# Mutating a minibinder against YybR

The target is the putative HTH-type transcriptional regulator YybR from Rhodobacterales.

Target sequence: MSRNDLADTLCPVSRAIERVGDPWVLMILREMFMGRRRFEDMQRLTGASPHVLSQRLKRLCADEILEKRAYSNRPARYEYHLTEKGRDLWPVIIMLKAWGDKWLGTDGAVDLRHKTCGNKIVPKVTCPDCAEPLDARDISVDIDPALRAENQARRTGGLQGEGHDRRRASDQNRP

Starting binder sequence: SEEEEEEELKEFGEEVKSDLADRIFDLLMESEDEELLKQIDKLYYEALERLDEAKSKEEFKEIYKDVMKKIEEFEEEIEQ

Predicted structure:
């Protein structure tokens, strides 16, 4: 699936990836949650070239994940701030960190602590009603009928659930 | 004091760097011509190197004026 195809669907994960599934976007969001607001700081800390960074910041503002604010008028100077929509991505960043800590050998490089109690945060997905930790085996999935139809059309519209081995074999056997 | 003068110079240099970064960023938002954008990237990195070596307010101001002149030239090229 190309990146253009990611937004043309009812799948919420695919639509989110189209918006923020870019390495530079994820690095910008990480810096924003660390308190960076200025182009210079983000450019230095992400390592993106200035024009790559500007393109990503422009997209994030157009998607209303960030907003550009003037903080001086003479000369005009700007900061970037997370919107409410942008702040809701904090759990995504933190879960990426937790996964990287566990599997990629970076545990302890960055510790997050709850300001109220001082304890190190280890993020978990929990049920709001019973507070039990959840994993994928604990979840049943209800799919909207329109999305189910979309998925069905993809499997049957050009293929009958398989790769049409007859066509592939014919291509390979042609002299 | 010598310490106050050094701190004042450092603050001035940081203000110059911050202003140039904002000016470069504004310029980058005015075009989608990738070749031009790469030239603007080069201007920014070269400016930062010169600013890191500056030893006086006069040097900071000279670098600033030179970079602003080049920014204006890019702006004219874009406006055509």
């Amino acid at each position: 699936m190309s990146r253009n195809d990611l937004a043309d669907t009812l799948c919420p994960v695919s639509r989110a990836i189209e918006r923020v599934g870019d390495p530079w976007v994820l690095m910008i969001l990480r810096e924003m949650f660390m308190g960076r607001r200025r182009f210079e700081d983000m450019q230095r800390l992400t390592g993106a070239s200035p024009h790559v960074l500007s393109q990503r910041l422009k997209r994030l503002c157009a998607d209303e994940i960030l907003e550009k604010r003037a903080y001086s008028n003479r000369p005009a100077r700007y900061e970037y701030h997370l919107t409410e929509k942008g702040r809701d991505l904090w759990p995504v960043i933190i879960m990426l960190k937790a996964w990287g800590d566990k599997w990629l050998g970076t545990d302890g490089a960055v510790d997050l602590r709850h300001k109220t109690c001082g304890n190190k945060i280890v993020p978990k997905v929990t049920c709001p009603d019973c507070a039990e930790p959840l994993d994928a085996r604990d979840i049943s999935v209800d799919i909207d009928p329109a999305l189910r139809a979309e998925n069905q059309a993809r499997r049957t519209g050009g293929l009958q659930g398989e790769g049409h081995d007859r066509r592939r074999a014919s291509d390979q056997n042609r002299p | 004091s010598e310490e106050e003068e050094e701190e004042e110079l450092k603050e001035f240099g940081e203000e110059v760097k911050s202003d140039l970064a904002d000016r470069i960023f504004d310029l980058l938002m005015e075009s989608e011509d990738e070749e031009l954008l790469k030239q603007i990237d080069k201007l920014y990195y070269e400016a930062l190197e010169r600013l890191d070596e500056a030893k006086s307010k006069e040097e900071f101001k000279e670098i600033y004026k030179d970079v602003m002149k080049k920014i204006e030239e890019f702006e004219e090229e874009i406006e055509q």

Every structure and binding outcome here is a prediction, with no experimental measurement behind it.

## K17E, E32Q and L37K

With K17E, E32Q and L37K, the binder is predicted to bind much more weakly than the starting design, which is retained. Originally, binder L37 in helix 2 rests against target H51, while binder K17 in helix 1 and E32 in the loop only graze target E40 and K58, respectively. The variant cannot be placed reliably on the target. Repulsion from target E40 and the loss of a nonpolar partner for H51 are both plausible causes.

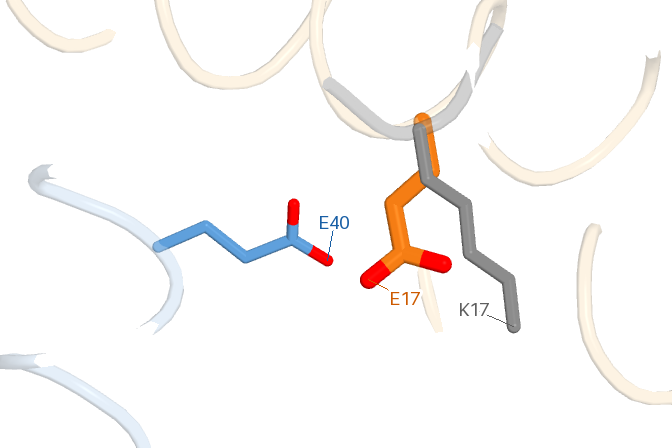
K17E near target E40, overlaid on the earlier pose, with the old side chain gray, the new one orange and target residues blue. These views use one predicted model apiece and draw its polar contacts as dashes; a bond that most other predictions lack is treated as absent in the text.

## A21S, E32K and D41S

A21S, E32K and D41S are expected to reduce affinity and are not kept. Binder D41 lies against target P50 and H51, hydrogen bonding to both the backbone and side chain of H51. The shorter serine hardly reaches either residue, and those bonds disappear. Binder S21 also has less contact with target E40 than alanine does, and K32 brings a positive charge near target K58. Any of these could contribute.

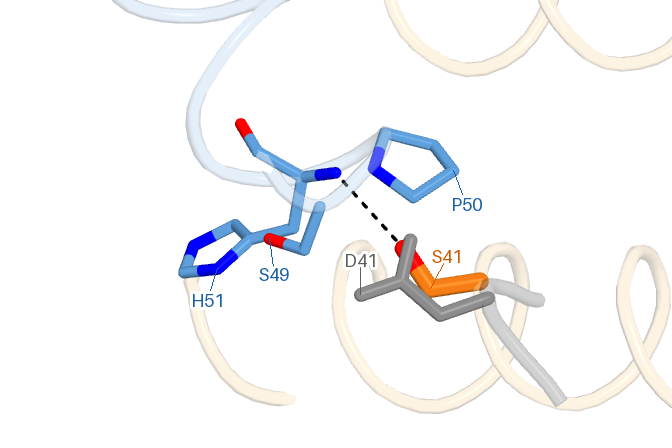
D41S beside target S49, P50 and H51.

## R23K, L37M and Y45H

The variant carrying R23K, L37M and Y45H is far inferior by the score, so the starting design stays. There, binder R23 touches target P75, L37 touches target H51, and Y45 leans on target P50 while hydrogen bonding to Q43. The mutations look chemically moderate, yet they yield no dependable model of the complex, so contacts cannot show which is responsible.

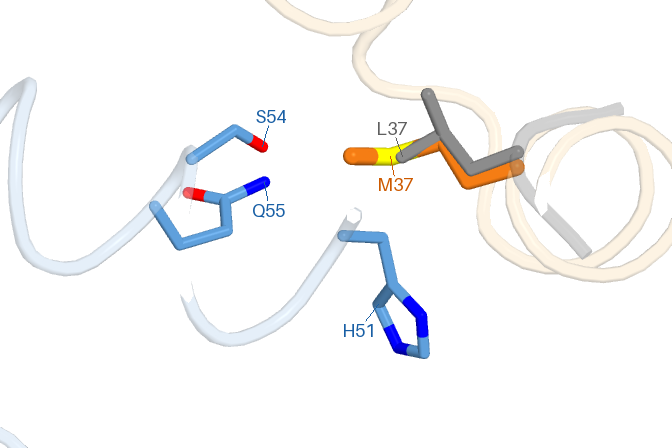
L37M with target H51, S54 and Q55.

## F25L, M29Q and D41R

Much weaker binding is predicted for F25L, M29Q and D41R, and they are discarded. In the starting design, binder F25 sits against target F39, S54 and Y80, and binder M29 against target K58. The variant's placement is uncertain. One likely difficulty is that a long, positive arginine cannot accept the hydrogen bonds that an aspartate can take from target H51.

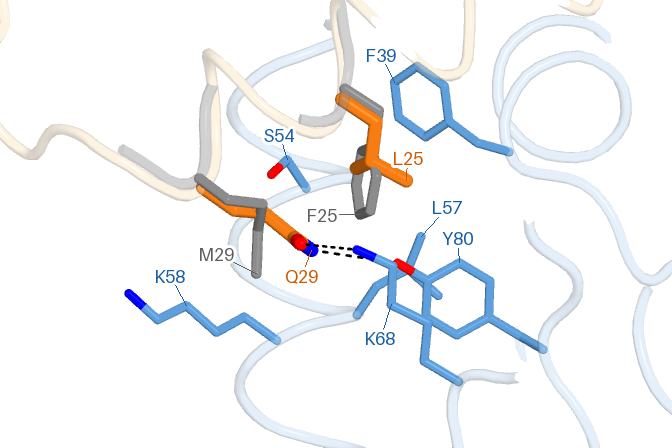
F25L and M29Q among target F39, S54, L57, K58, K68 and Y80.

## D22N, F25S and Y44F

D22N, F25S and Y44F are expected to enhance affinity greatly, and this variant becomes the best design so far. In helix 1, where binder D22 lies against target R77, the neutral N22 contacts target Y78 and hydrogen bonds to its backbone. Binder S25 still touches target F39 and forms a backbone hydrogen bond with target S54. Binder S18 also gains a hydrogen bond to target Y71.

In helix 2, binder Y44 contacts only target P50, whereas F44, lacking the hydroxyl, reaches F39, E40 and Q43 as well. Removing the bulky ring at position 25 may let both helices settle more snugly, although no single mutation can be credited.

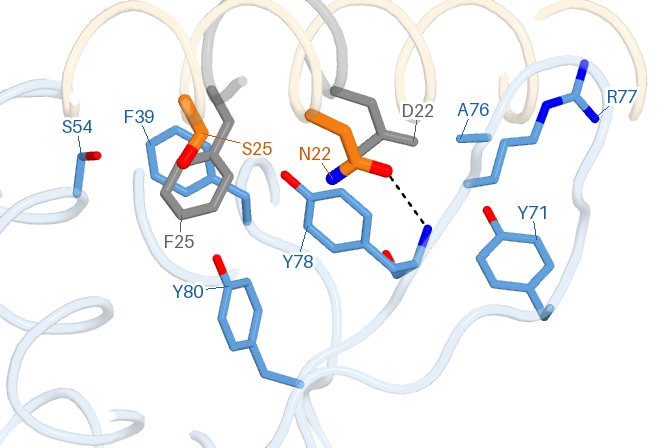
F25S and D22N with target F39, S54, Y71, A76, R77, Y78 and Y80.

## E15K, L28A and L37H

Compared with the best design so far, the E15K, L28A and L37H variant is predicted to bind far more weakly and is dropped. Binder E15 forms salt bridges with target R38 and R77, which a positive lysine cannot replace. Binder L28 covers target P50, H51 and S54, whereas alanine only skims P50 and S54. The new binder H37 hydrogen bonds to target H51, but this and other gains apparently fail to compensate.

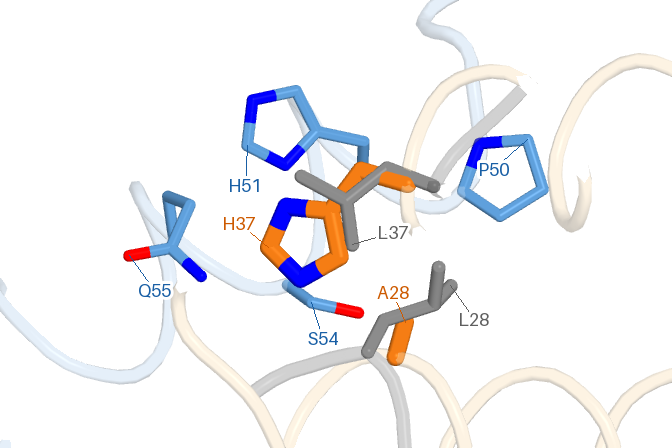
L28A and L37H near target P50, H51, S54 and Q55.

## E15D

On its own, E15D is predicted to make the binder bind more tightly, and it is carried forward. The shorter acid keeps the salt bridge to target R77 but gives up the one to R38, along with its packing against R77. The benefit belongs to this mutation, though the contacts do not explain it. Aspartate has less flexibility to lose on binding, which is one possible reason.

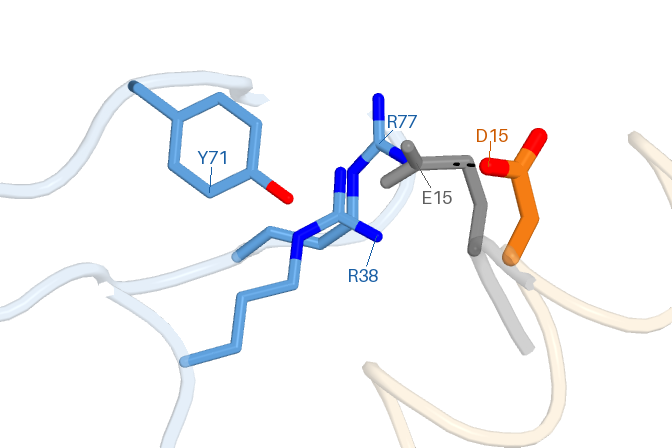
E15D with target R38, Y71 and R77.

## S25F, D41M and L48E

S25F, D41M and L48E give a variant that is inferior by the score and is set aside. The restored binder F25 spreads across target F39, P50, L53, S54 and L57, but the backbone hydrogen bond with S54 goes. Binder M41 stays against target P50 and H51 without aspartate's hydrogen bonds. Binder E48 loses leucine's faint contact with target E40, and the salt bridge from binder D15 to target R77 breaks. Broader nonpolar contact seems not to repay the polar losses.

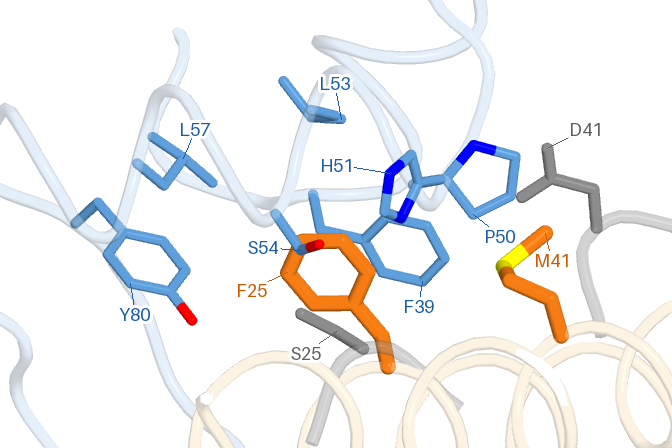
S25F and D41M among target F39, P50, H51, L53, S54, L57 and Y80.

## D19E, A21L and L28Y

Together, D19E, A21L and L28Y are expected to reduce affinity sharply, and none is adopted. Each enlarges a side chain on helix 1. Binder E19 extends beyond target P75 to A76 and Y78, hydrogen bonding to the A76 backbone, while binder L21 and Y28 keep their predecessors' partners. On helix 2, however, binder D41 loses its contact with target P50 and its bond to the H51 backbone. The extra bulk may lever that helix out of position.

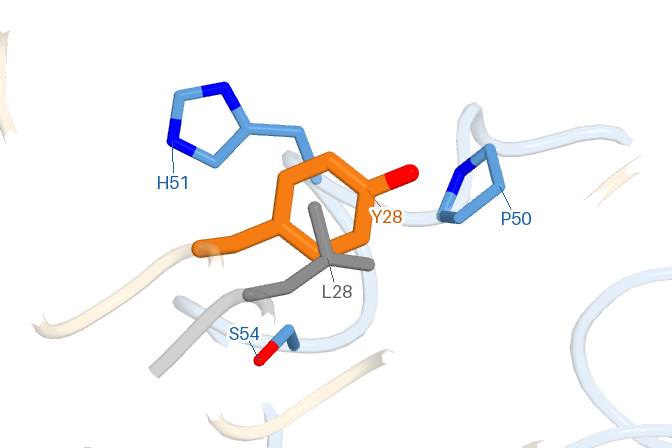
L28Y beside target P50, H51 and S54.

## D26E, M29W and Y45T

The D26E, M29W and Y45T variant is predicted to bind much more weakly, leaving the best design so far unchanged. Binder E26 preserves the salt bridge to target K68, and binder W29 reaches target L57, K58 and Y80. Meanwhile, the small T45 loses tyrosine's contact with target P50, binder F44 leaves target F39 and E40, and binder N22 no longer rests on target Y78. Gains around the tryptophan may come at the expense of helix 2's aromatic contacts.

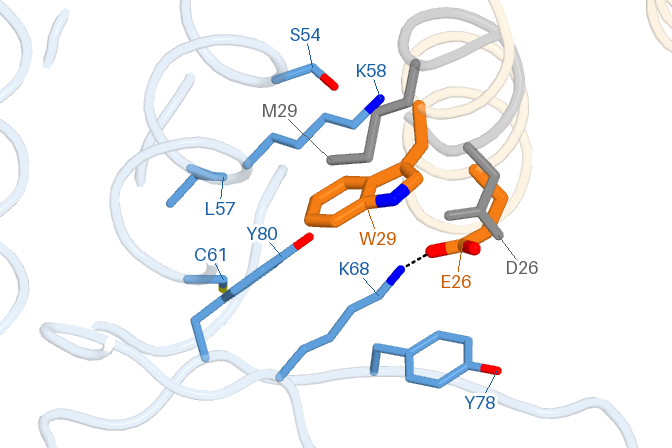
M29W and D26E with target S54, L57, K58, C61, K68, Y78 and Y80.

## L27I

The single mutation L27I is inferior by the score and is not retained. Neither side chain makes lasting contact with the target, yet the modelled binder shifts. Binder N22 trades target Y78 for E40, D15 loses its salt bridge to target R77, and S18 loses a hydrogen bond to target E40. Isoleucine branches close to the backbone and suits helices less well than leucine, so it may disturb helix 1 and affect the interface indirectly.

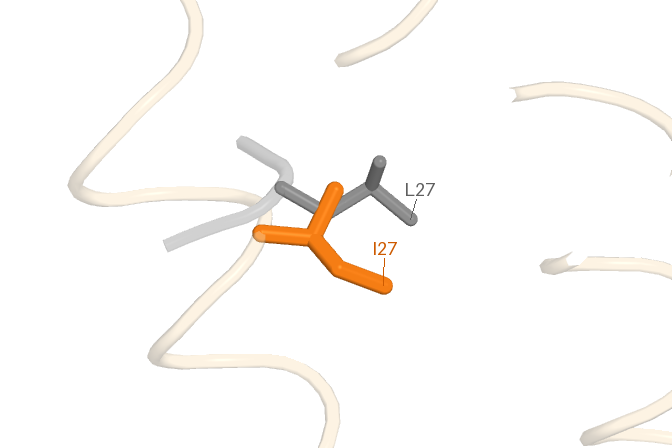
L27I, with no target residue near enough to be drawn.

## S25T, D41H and F44W

A large reduction in affinity is expected from S25T, D41H and F44W, so they are rejected. No trustworthy bound arrangement emerges. All three enlarge binder residues already in contact with the target: S25 at F39 and S54, D41 at P50 and H51, and F44 at F39, E40, Q43 and P50. Crowding is a reasonable guess, as is disruption of the hydrogen bonds to target H51.

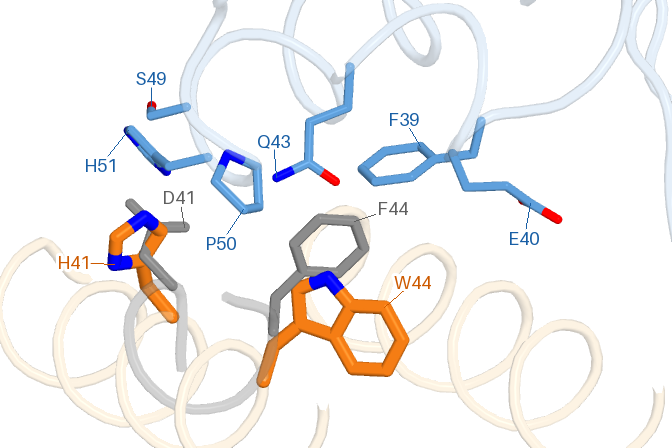
D41H and F44W near target F39, E40, Q43, S49, P50 and H51.

## S18T, L28M and Y45F

With S18T, L28M and Y45F, predicted binding is far weaker, and the best design so far stands. Binder M28 keeps leucine's partners, and F45 still lies on target P50. Binder T18, however, touches target E40 without serine's hydrogen bond. The salt bridges from binder D15 to target R77 and from binder D26 to target K68 also vanish, as does the packing of binder N22 against target Y78. These conservative mutations appear to unsettle contacts along much of helix 1.

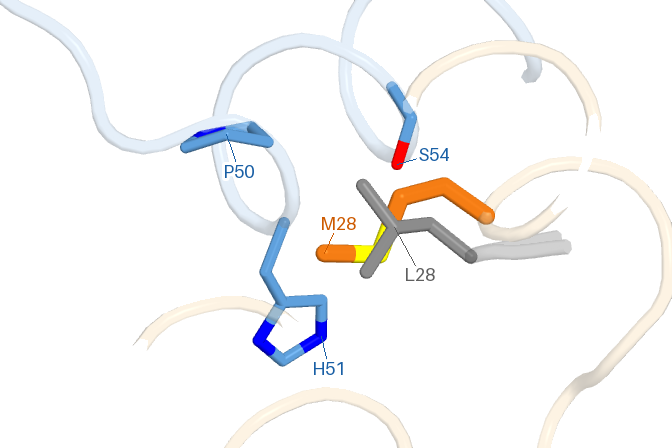
L28M with target P50, H51 and S54.

## N22D, F44R and Y45N

By the score, the N22D, F44R and Y45N variant is greatly inferior, and it goes no further. Its position on the target is unresolved. Binder F44 and Y45 both offer aromatic rings to target P50, and charged or polar replacements probably suit that nonpolar ring poorly. N22D also restores a charge where the neutral amide rests on target Y78.

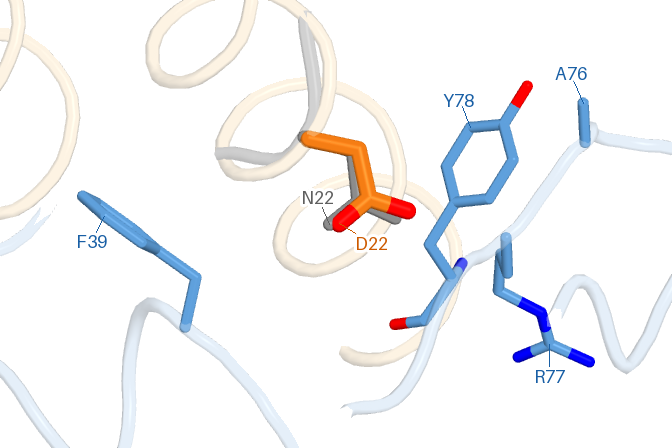
N22D overlaid on the earlier pose, with target F39, A76, R77 and Y78.

## D15E, L28P and L48S

D15E, L28P and L48S are expected to reduce affinity and are left out. D15E reverses the earlier favorable mutation, and here the salt bridge to target R77 fades to a glancing contact. Binder P28 gives up leucine's hold on target P50, H51 and S54, and, lacking a backbone NH, may distort helix 1. Binder S48 has no stable partner. New contacts from binder M29 to target H51 and Q55 do not appear to make up the difference.

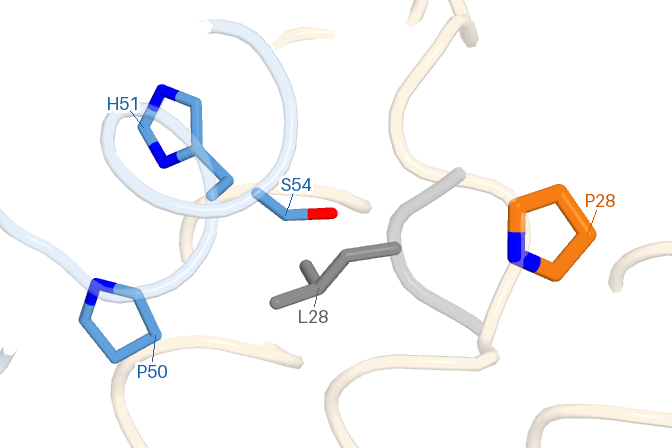
L28P near target P50, H51 and S54.

## E14D, S31V and L48M

The E14D, S31V and L48M variant is predicted to bind more tightly, and all three mutations are kept. They lie at the rim of the interface. Binder D14 in helix 1 now brushes target R38 and E40, and binder V31 in the loop brushes target Q55. Binder M48 in helix 2 meets target E40 as lightly as leucine does, while binder S18 loses its hydrogen bond to E40. These marginal contacts do not explain the improvement.

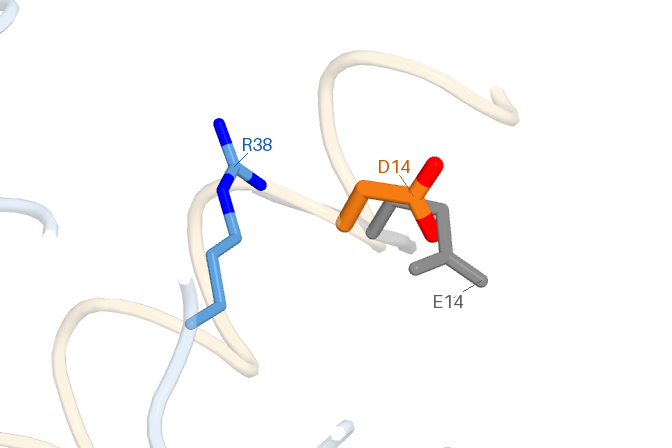
E14D beside target R38.

## What the predictions favor against YybR

The best design overall carries E14D, E15D, D22N, F25S, S31V, Y44F and L48M, and is predicted to bind far more tightly than the starting design.

Final binder sequence: SEEEEEEELKEFGDDVKSDLANRISDLLMEVEDEELLKQIDKLFYEAMERLDEAKSKEEFKEIYKDVMKKIEEFEEEIEQ

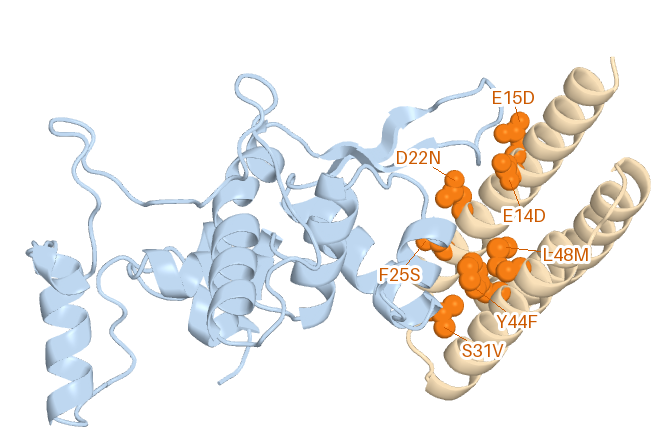
The final complex, with the target pale blue, the binder pale orange and side chains that differ from the start shown as orange spheres.

Around target P50 and H51, the predictions favor nonpolar and aromatic side chains beside a short hydrogen-bonding acid. Binder L28 and L37 cover this patch, D41 bonds to H51, Y45 lies on P50, and F44 spans P50, F39, E40 and Q43. Every variant replacing L28, L37, D41 or Y45 fares worse, although each also carries other mutations.

Along helix 1, they favor compact polar residues. In the final model, binder D15 and D19 pair with target R77, and binder D26 with target K68. Binder S18 hydrogen bonds to target Y71, N22 to the target backbone at A76 and Y78, and S25 to target S54. Further along, the flexible binder M29 lies against target S54 and K58. Among the retained mutations, only aspartate in place of glutamate at position 15 is tested alone.

The predictions argue against a positive charge facing target R38 and R77, polar replacements for the rings at binder positions 44 and 45, and isoleucine at 27 or proline at 28. They also discourage added bulk that wins local contacts while established hydrogen bonds, salt bridges or aromatic contacts are lost elsewhere.